A nanobody against glutaredoxin 1

The target is glutaredoxin 1 from Alphaproteobacteria: MYDIYTRPNCVWCVRAKDLLSRKGIKFNDLDITNDDLRNDLKSKAPGIKTIPQIFMNGKRIGDYNDLVEHLKITNKI

The starting binder is a nanobody: DVQLQESGGGSVQAGGSLTLSCTASGLTVKEYLMGWYRQAPGKERELIATIIDDEFTNYKDSVQGRFIITRDNTGDNTKSTVTLQMNRLKPEDTAVYYCNTQPYSSGEETWGQGTRVTVSS

Folding the sequences together gives this model.
Amino acid sequence: MYDIYTRPNCVWCVRAKDLLSRKGIKFNDLDITNDDLRNDLKSKAPGIKTIPQIFMNGKRIGDYNDLVEHLKITNKI
Amino acid sequence: DVQLQESGGGSVQAGGSLTLSCTASGLTVKEYLMGWYRQAPGKERELIATIIDDEFTNYKDSVQGRFIITRDNTGDNTKSTVTLQMNRLKPEDTAVYYCNTQPYSSGEETWGQGTRVTVSS
């Protein structure tokens, strides 16, 4: 299960969601304008400098560039 | 209305550095993301870097590690300067570079007029 921490009108966030949608991958959109979700993100990934942040089954994949690489690796097969 | 003014473009040899600046006015600084796009002749405009909430700095993979986006807010919440430090420039970085800003809420983005960067081998 993919969880994406996002912000409204974030171009990288839109791209990440579009990429997952085009691959038919379901995800939860976790909007960090909600303070509880922002604090949750900071707890799970302290010191991050990029948005969005993508998790798969509770494990951090990373940002948009990391998601692209992750999907290339999975799609090699 | 939001206005953007880019500067700092020019010609440089491969391996060189340039610093682009974009001054944004007519906005509430914390309500806008700012970014840089570029367009080479005959190609689509591409997003290369953004700074969000003065906190999140994202880069296109091809410029990651070479380009650095920073933001300097002078004095108050109505004026912001965003800088793109471009290091280890390559001929493929040749393009017109555009500053862009977009409100975090719904609203239309604003584009600068562009500043030309030429990298010769």

The site comprises target Val11, Trp12, Arg15, Arg38, Lys42 and Asn65 in helices, and residues 7–10, 32–33 and 48–51 in loops. The binder meets it through CDR2, CDR3 and nearby framework, and each chain is numbered sequentially. All structures and binding outcomes here are computed predictions, not measurements.

Step 1. Swapping CDR3 tyrosine 104 to tryptophan is predicted to be very harmful to binding. The tyrosine rests against target Arg7, and its backbone hydrogen-bonds to target Asn9. The variant cannot be placed reliably, so the larger ring may be hard to accommodate in this version of the loop.

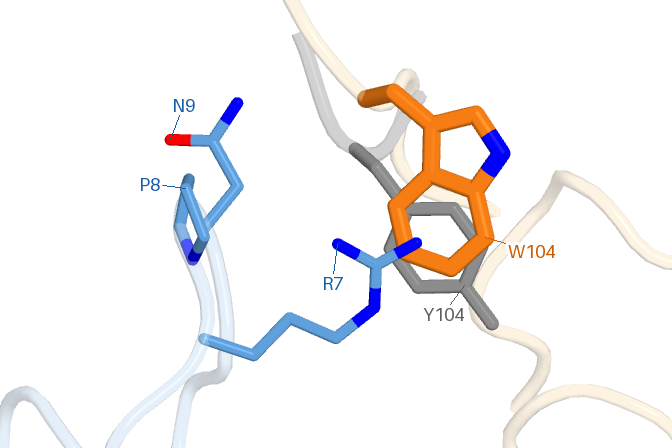
Tyrosine 104 to tryptophan, laid onto the earlier pose near target Arg7, Pro8 and Asn9, with the old side chain gray, the new one orange and target residues blue. These views use one predicted model apiece and draw its polar contacts as dashes; some don't hold up in repeat predictions, and the text doesn't count them.

Step 2. The binder carrying CDR2 threonine 50 to isoleucine falls far below the running best in predicted binding. The threonine both touches target Trp12 and hydrogen-bonds to it. Isoleucine keeps the branched shape but lacks the hydroxyl, which may be why no dependable complex emerges.

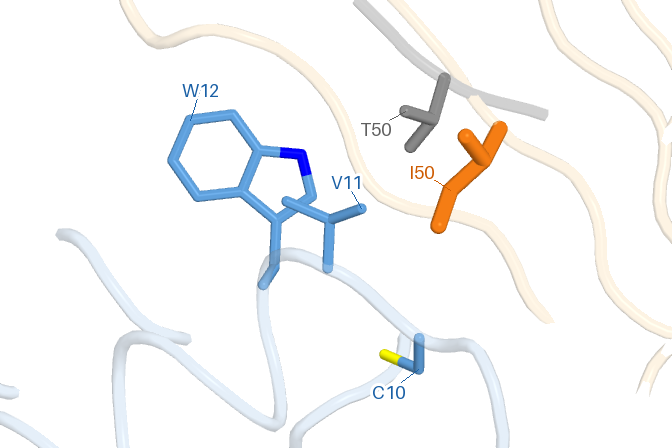
Threonine 50 to isoleucine, with target Cys10, Val11 and Trp12.

Step 3. For CDR2 phenylalanine 56 to glutamate, the predicted effect on binding is strongly unfavorable. The ring lies against target Ile32 and the stretch from Ile48 to Ile51. The variant's position is uncertain, but a carboxylate is probably a poor substitute against this largely nonpolar surface.

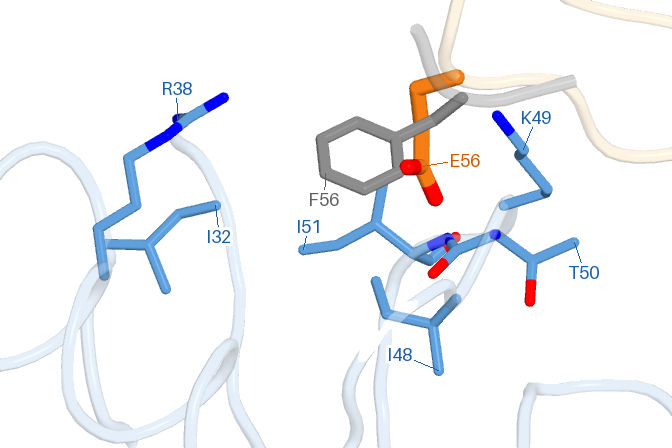
Phenylalanine 56 to glutamate, laid onto the earlier pose near target Ile32, Ile48 and Ile51.

Step 4. With CDR2 asparagine 58 to lysine, binding is expected to get much weaker. The asparagine fits against target Trp12 and Thr50 and hydrogen-bonds to the backbone of target Ile51. Lysine yields no trustworthy model, and its long, charged side chain probably cannot reproduce that compact fit.

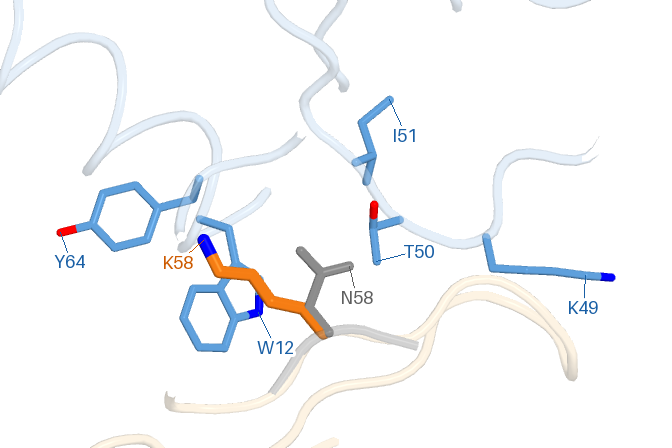
Asparagine 58 to lysine, laid onto the earlier pose near target Trp12, Thr50 and Ile51.

Step 5. Swapping CDR3 serine 106 to leucine is predicted to harm binding. The serine only grazes target Asn9, and leucine makes no lasting contact, so it seems to add nonpolar bulk without finding a partner.

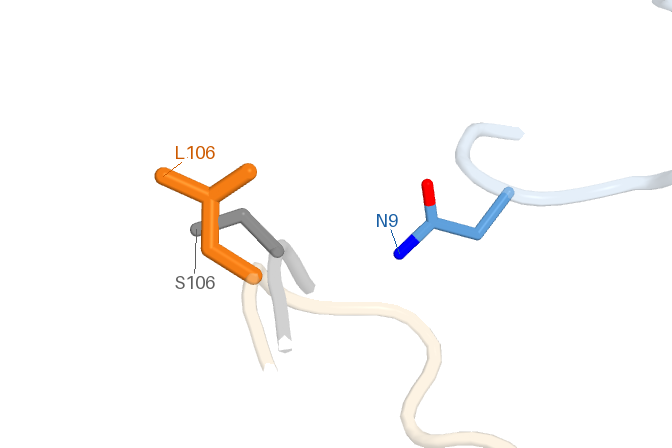
Serine 106 to leucine, with target Asn9.

Step 6. The binder carrying CDR1 leucine 33 to aspartate outperforms the running best in predicted binding and takes its place. The leucine brushes target Asn9, while the aspartate has no consistent partner in this model. A negative charge may suit a site bearing several basic residues, but direct contacts do not explain the gain.

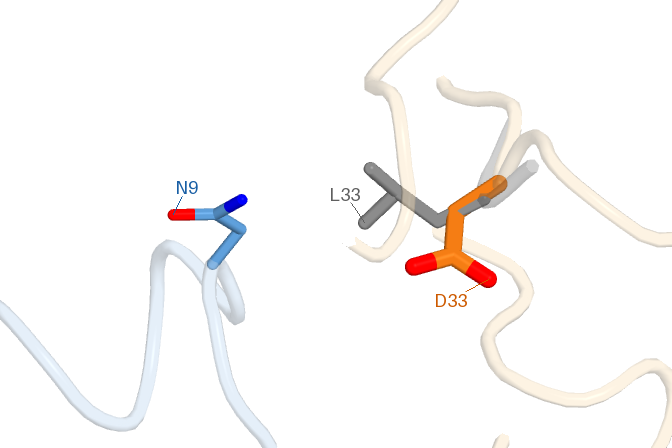
Leucine 33 to aspartate, with target Asn9.

Step 7. For threonine 50 to leucine, phenylalanine 56 to histidine and asparagine 58 to glutamine together, the predicted effect is strongly unfavorable. These CDR2 swaps remove the hydroxyl beside target Trp12, make the ring against target Ile32 more polar, and lengthen the amide that reaches target Ile51. No reliable arrangement results, and the blame cannot be divided among them.

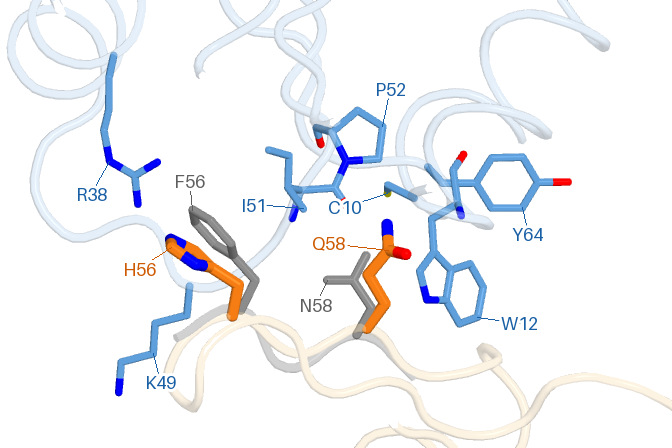
Phenylalanine 56 to histidine and asparagine 58 to glutamine, laid onto the earlier pose near target Trp12, Lys49 and Ile51.

Step 8. With CDR3 proline 103 to histidine, binding is expected to get much stronger, and this becomes the running best. The proline's backbone hydrogen bond to target Asn9 gives way to a glancing contact, and binder Tyr104 loses its contact with target Arg7. These losses do not explain the result; removing proline's rigid ring may let the loop settle more comfortably.

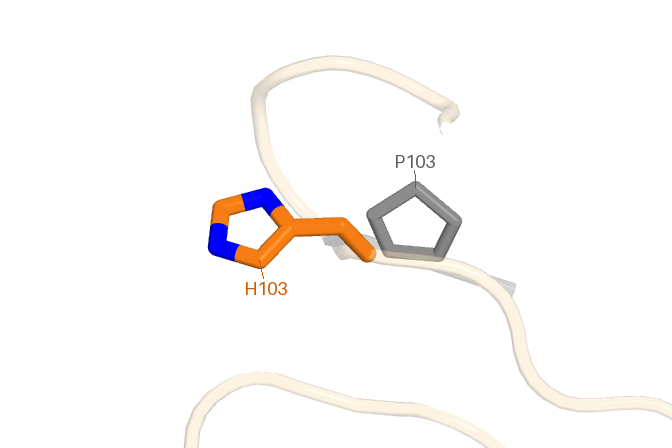
Proline 103 to histidine, with no target residue close enough to be drawn.

Step 9. Combining CDR2 glutamate 55 to tyrosine with CDR3 histidine 103 to tyrosine and glycine 107 to methionine is predicted to be very harmful. The glutamate forms salt bridges with target Arg38 and Lys42, whereas the other two residues only skim target Asn9. The variant has no well-defined placement. Losing the charge is a plausible cause, though the CDR3 swaps may contribute.

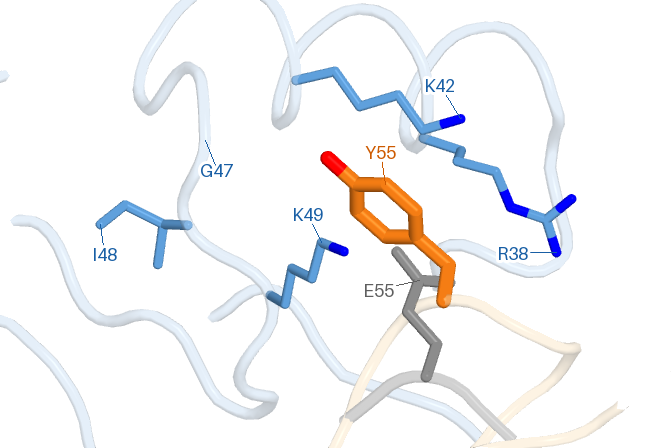
Glutamate 55 to tyrosine, with target Arg38, Lys42 and Lys49.

Step 10. The binder carrying CDR2 tyrosine 59 to arginine falls far short of the running best in predicted binding. The tyrosine hydrogen-bonds to target Asn65 through its backbone, which arginine could also do in principle. Yet no dependable complex emerges, suggesting that the side chain matters in a way the contacts do not reveal.

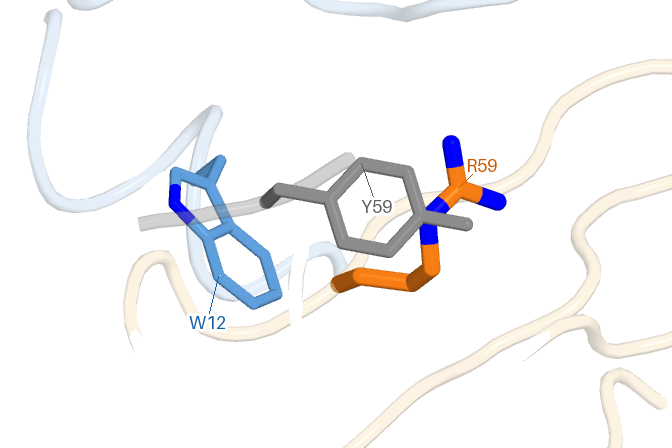
Tyrosine 59 to arginine, with target Trp12.

Step 11. For CDR3 serine 106 to threonine, the predicted effect is roughly neutral, and the running best stands. Both small hydroxyl residues lie at the fringe of target Asn9, where an extra methyl group appears to matter little.

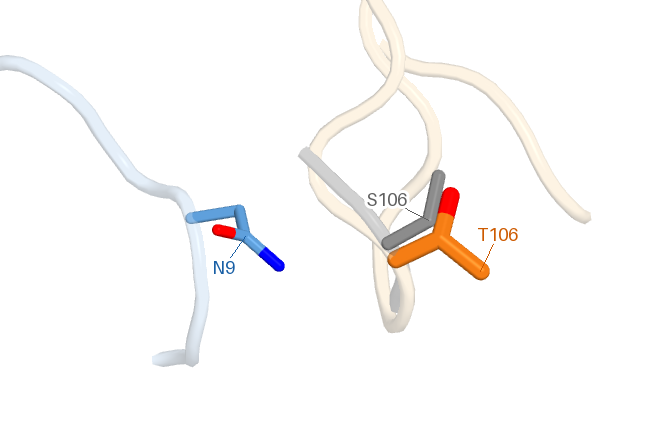
Serine 106 to threonine, with target Asn9.

Step 12. With CDR2 threonine 57 to serine, binding is expected to stay about the same, so the running best is unchanged. Both residues make a backbone-to-backbone hydrogen bond with target Lys49, which evidently does not need the methyl group.

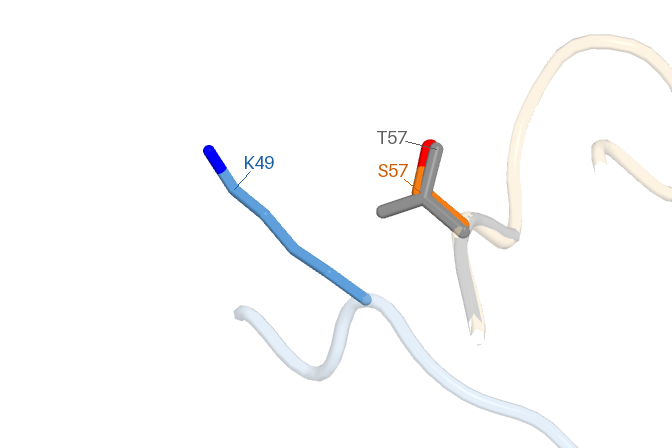
Threonine 57 to serine, with target Lys49.

Step 13. Combining threonine 57 to serine, tyrosine 104 to tryptophan and serine 106 to threonine is predicted to benefit binding, and all three enter the running best. Binder residues 57 and 106 keep their contacts. The tryptophan retains the backbone bond to target Asn9 and adds contacts with target Arg7, Pro8 and Thr33. Since the other swaps are neutral singly, its broader ring is the likeliest contributor, although it is not tested alone in this background. The contrast with step 1 suggests a dependence on context, perhaps on the replacement of neighboring Pro103.

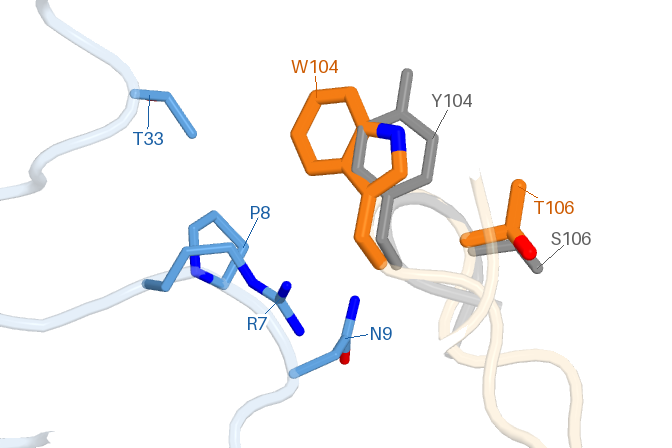
Tyrosine 104 to tryptophan and serine 106 to threonine, with target Arg7, Pro8, Asn9 and Thr33.

Step 14. The binder carrying CDR2 isoleucine 52 to serine and glutamate 55 to aspartate, plus CDR3 glycine 107 to aspartate, greatly underperforms the running best in predicted binding. Residue 52 gives up target Cys10 and Ile51 for a faint touch on Arg7. The shorter acid at 55 loses both salt bridges and merely grazes target Lys49, while Asp107 finds no stable partner.

Elsewhere, binder Asp53 loses its bridge to target Arg38, and Trp104 leaves target Arg7 and Thr33. New contacts from binder Phe56 to target Arg7, and from binder Gln102 and Trp104 to target Asn9, apparently do not compensate. The interface seems to shift, with no single swap shown to be responsible.

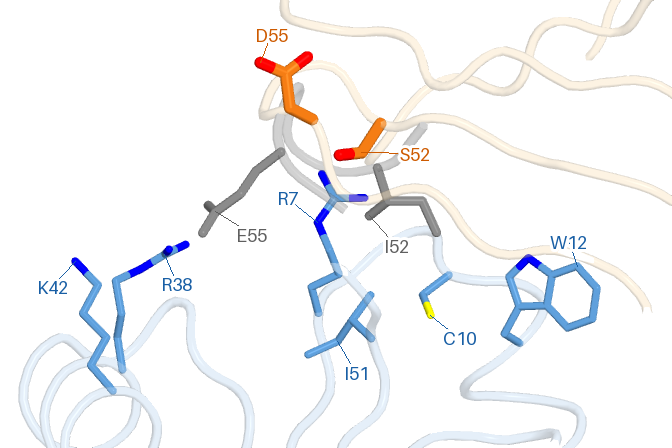
Isoleucine 52 to serine and glutamate 55 to aspartate, with target Cys10, Arg38, Lys42 and Ile51.

Step 15. For CDR2 tyrosine 59 to tryptophan, the predicted effect is strongly unfavorable. The backbone bond to target Asn65 survives, leaving the loss unexplained by contacts. Taken with step 10, this suggests that tyrosine's particular shape supports the binding surface.

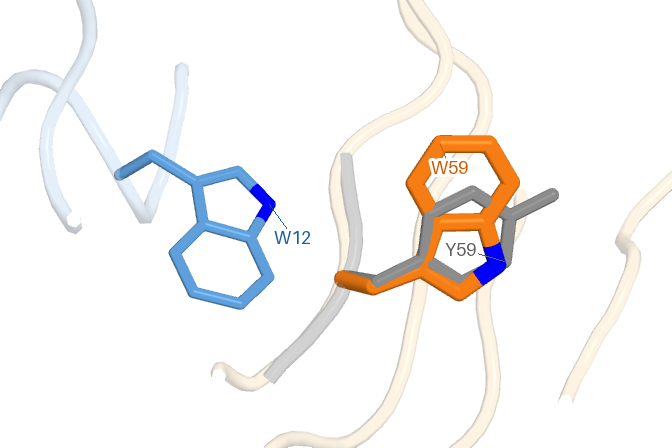
Tyrosine 59 to tryptophan, with target Trp12.

Step 16. With CDR2 threonine 50 to methionine, binding is expected to get weaker. Methionine still touches target Trp12 but loses the hydrogen bond. Binder Ile52 gains contact with that ring, while binder Leu47 loses target Arg15 and binder Gln102 loses target Asn9. As with isoleucine, nonpolar contact seems unable to replace the small hydroxyl side chain.

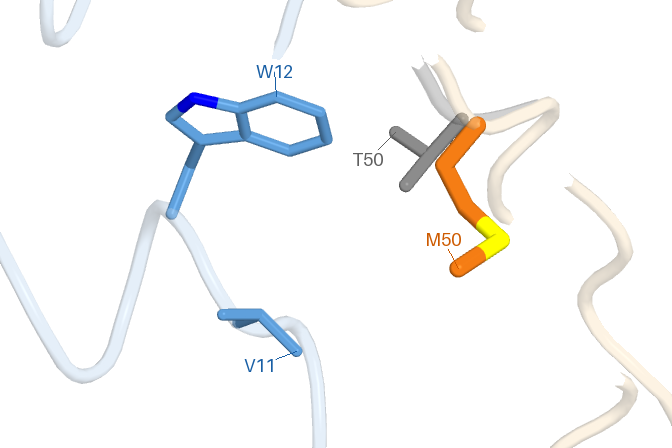
Threonine 50 to methionine, with target Val11 and Trp12.

The best design overall comes from step 13: DVQLQESGGGSVQAGGSLTLSCTASGLTVKEYDMGWYRQAPGKERELIATIIDDEFSNYKDSVQGRFIITRDNTGDNTKSTVTLQMNRLKPEDTAVYYCNTQHWSTGEETWGQGTRVTVSS

It carries Asp33, Ser57, His103, Trp104 and Thr106, and is predicted to bind far better than the start. In its confidently modeled interface, binder Asp33 forms a salt bridge with target Arg7, a pairing not seen when the swap is first made.

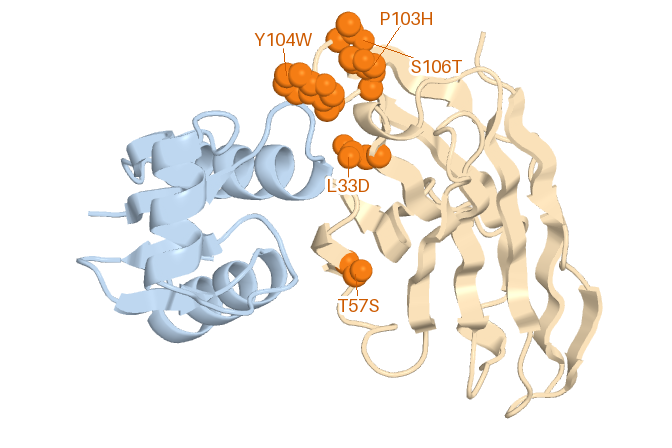
The final complex, with the target pale blue, the binder pale orange and the changed side chains as orange spheres.

The predictions favor a binder that keeps its CDR2 core: the hydroxyl of Thr50 and short amide of Asn58 beside target Trp12, with nonpolar Ile52 and Phe56 covering target Cys10, Ile32 and Ile48 to Ile51. Framework Leu47, never varied, extends this surface over target Val11, Trp12 and Arg15. Binder Asp33, Asp53 and Glu55 supply acids for target Arg7, Arg38 and Lys42. Tyrosine is preferred at binder position 59, while serine or threonine serves at 57 and 106. In CDR3, the models favor histidine over proline at 103 and, in that setting, probably tryptophan at 104.

The same predictions argue against larger nonpolar residues at binder position 50, charged replacements at 56, 58 or 59, tryptophan at 59 and leucine at 106. Replacing Ile52 or Glu55 also looks risky, though that evidence comes only from combined swaps.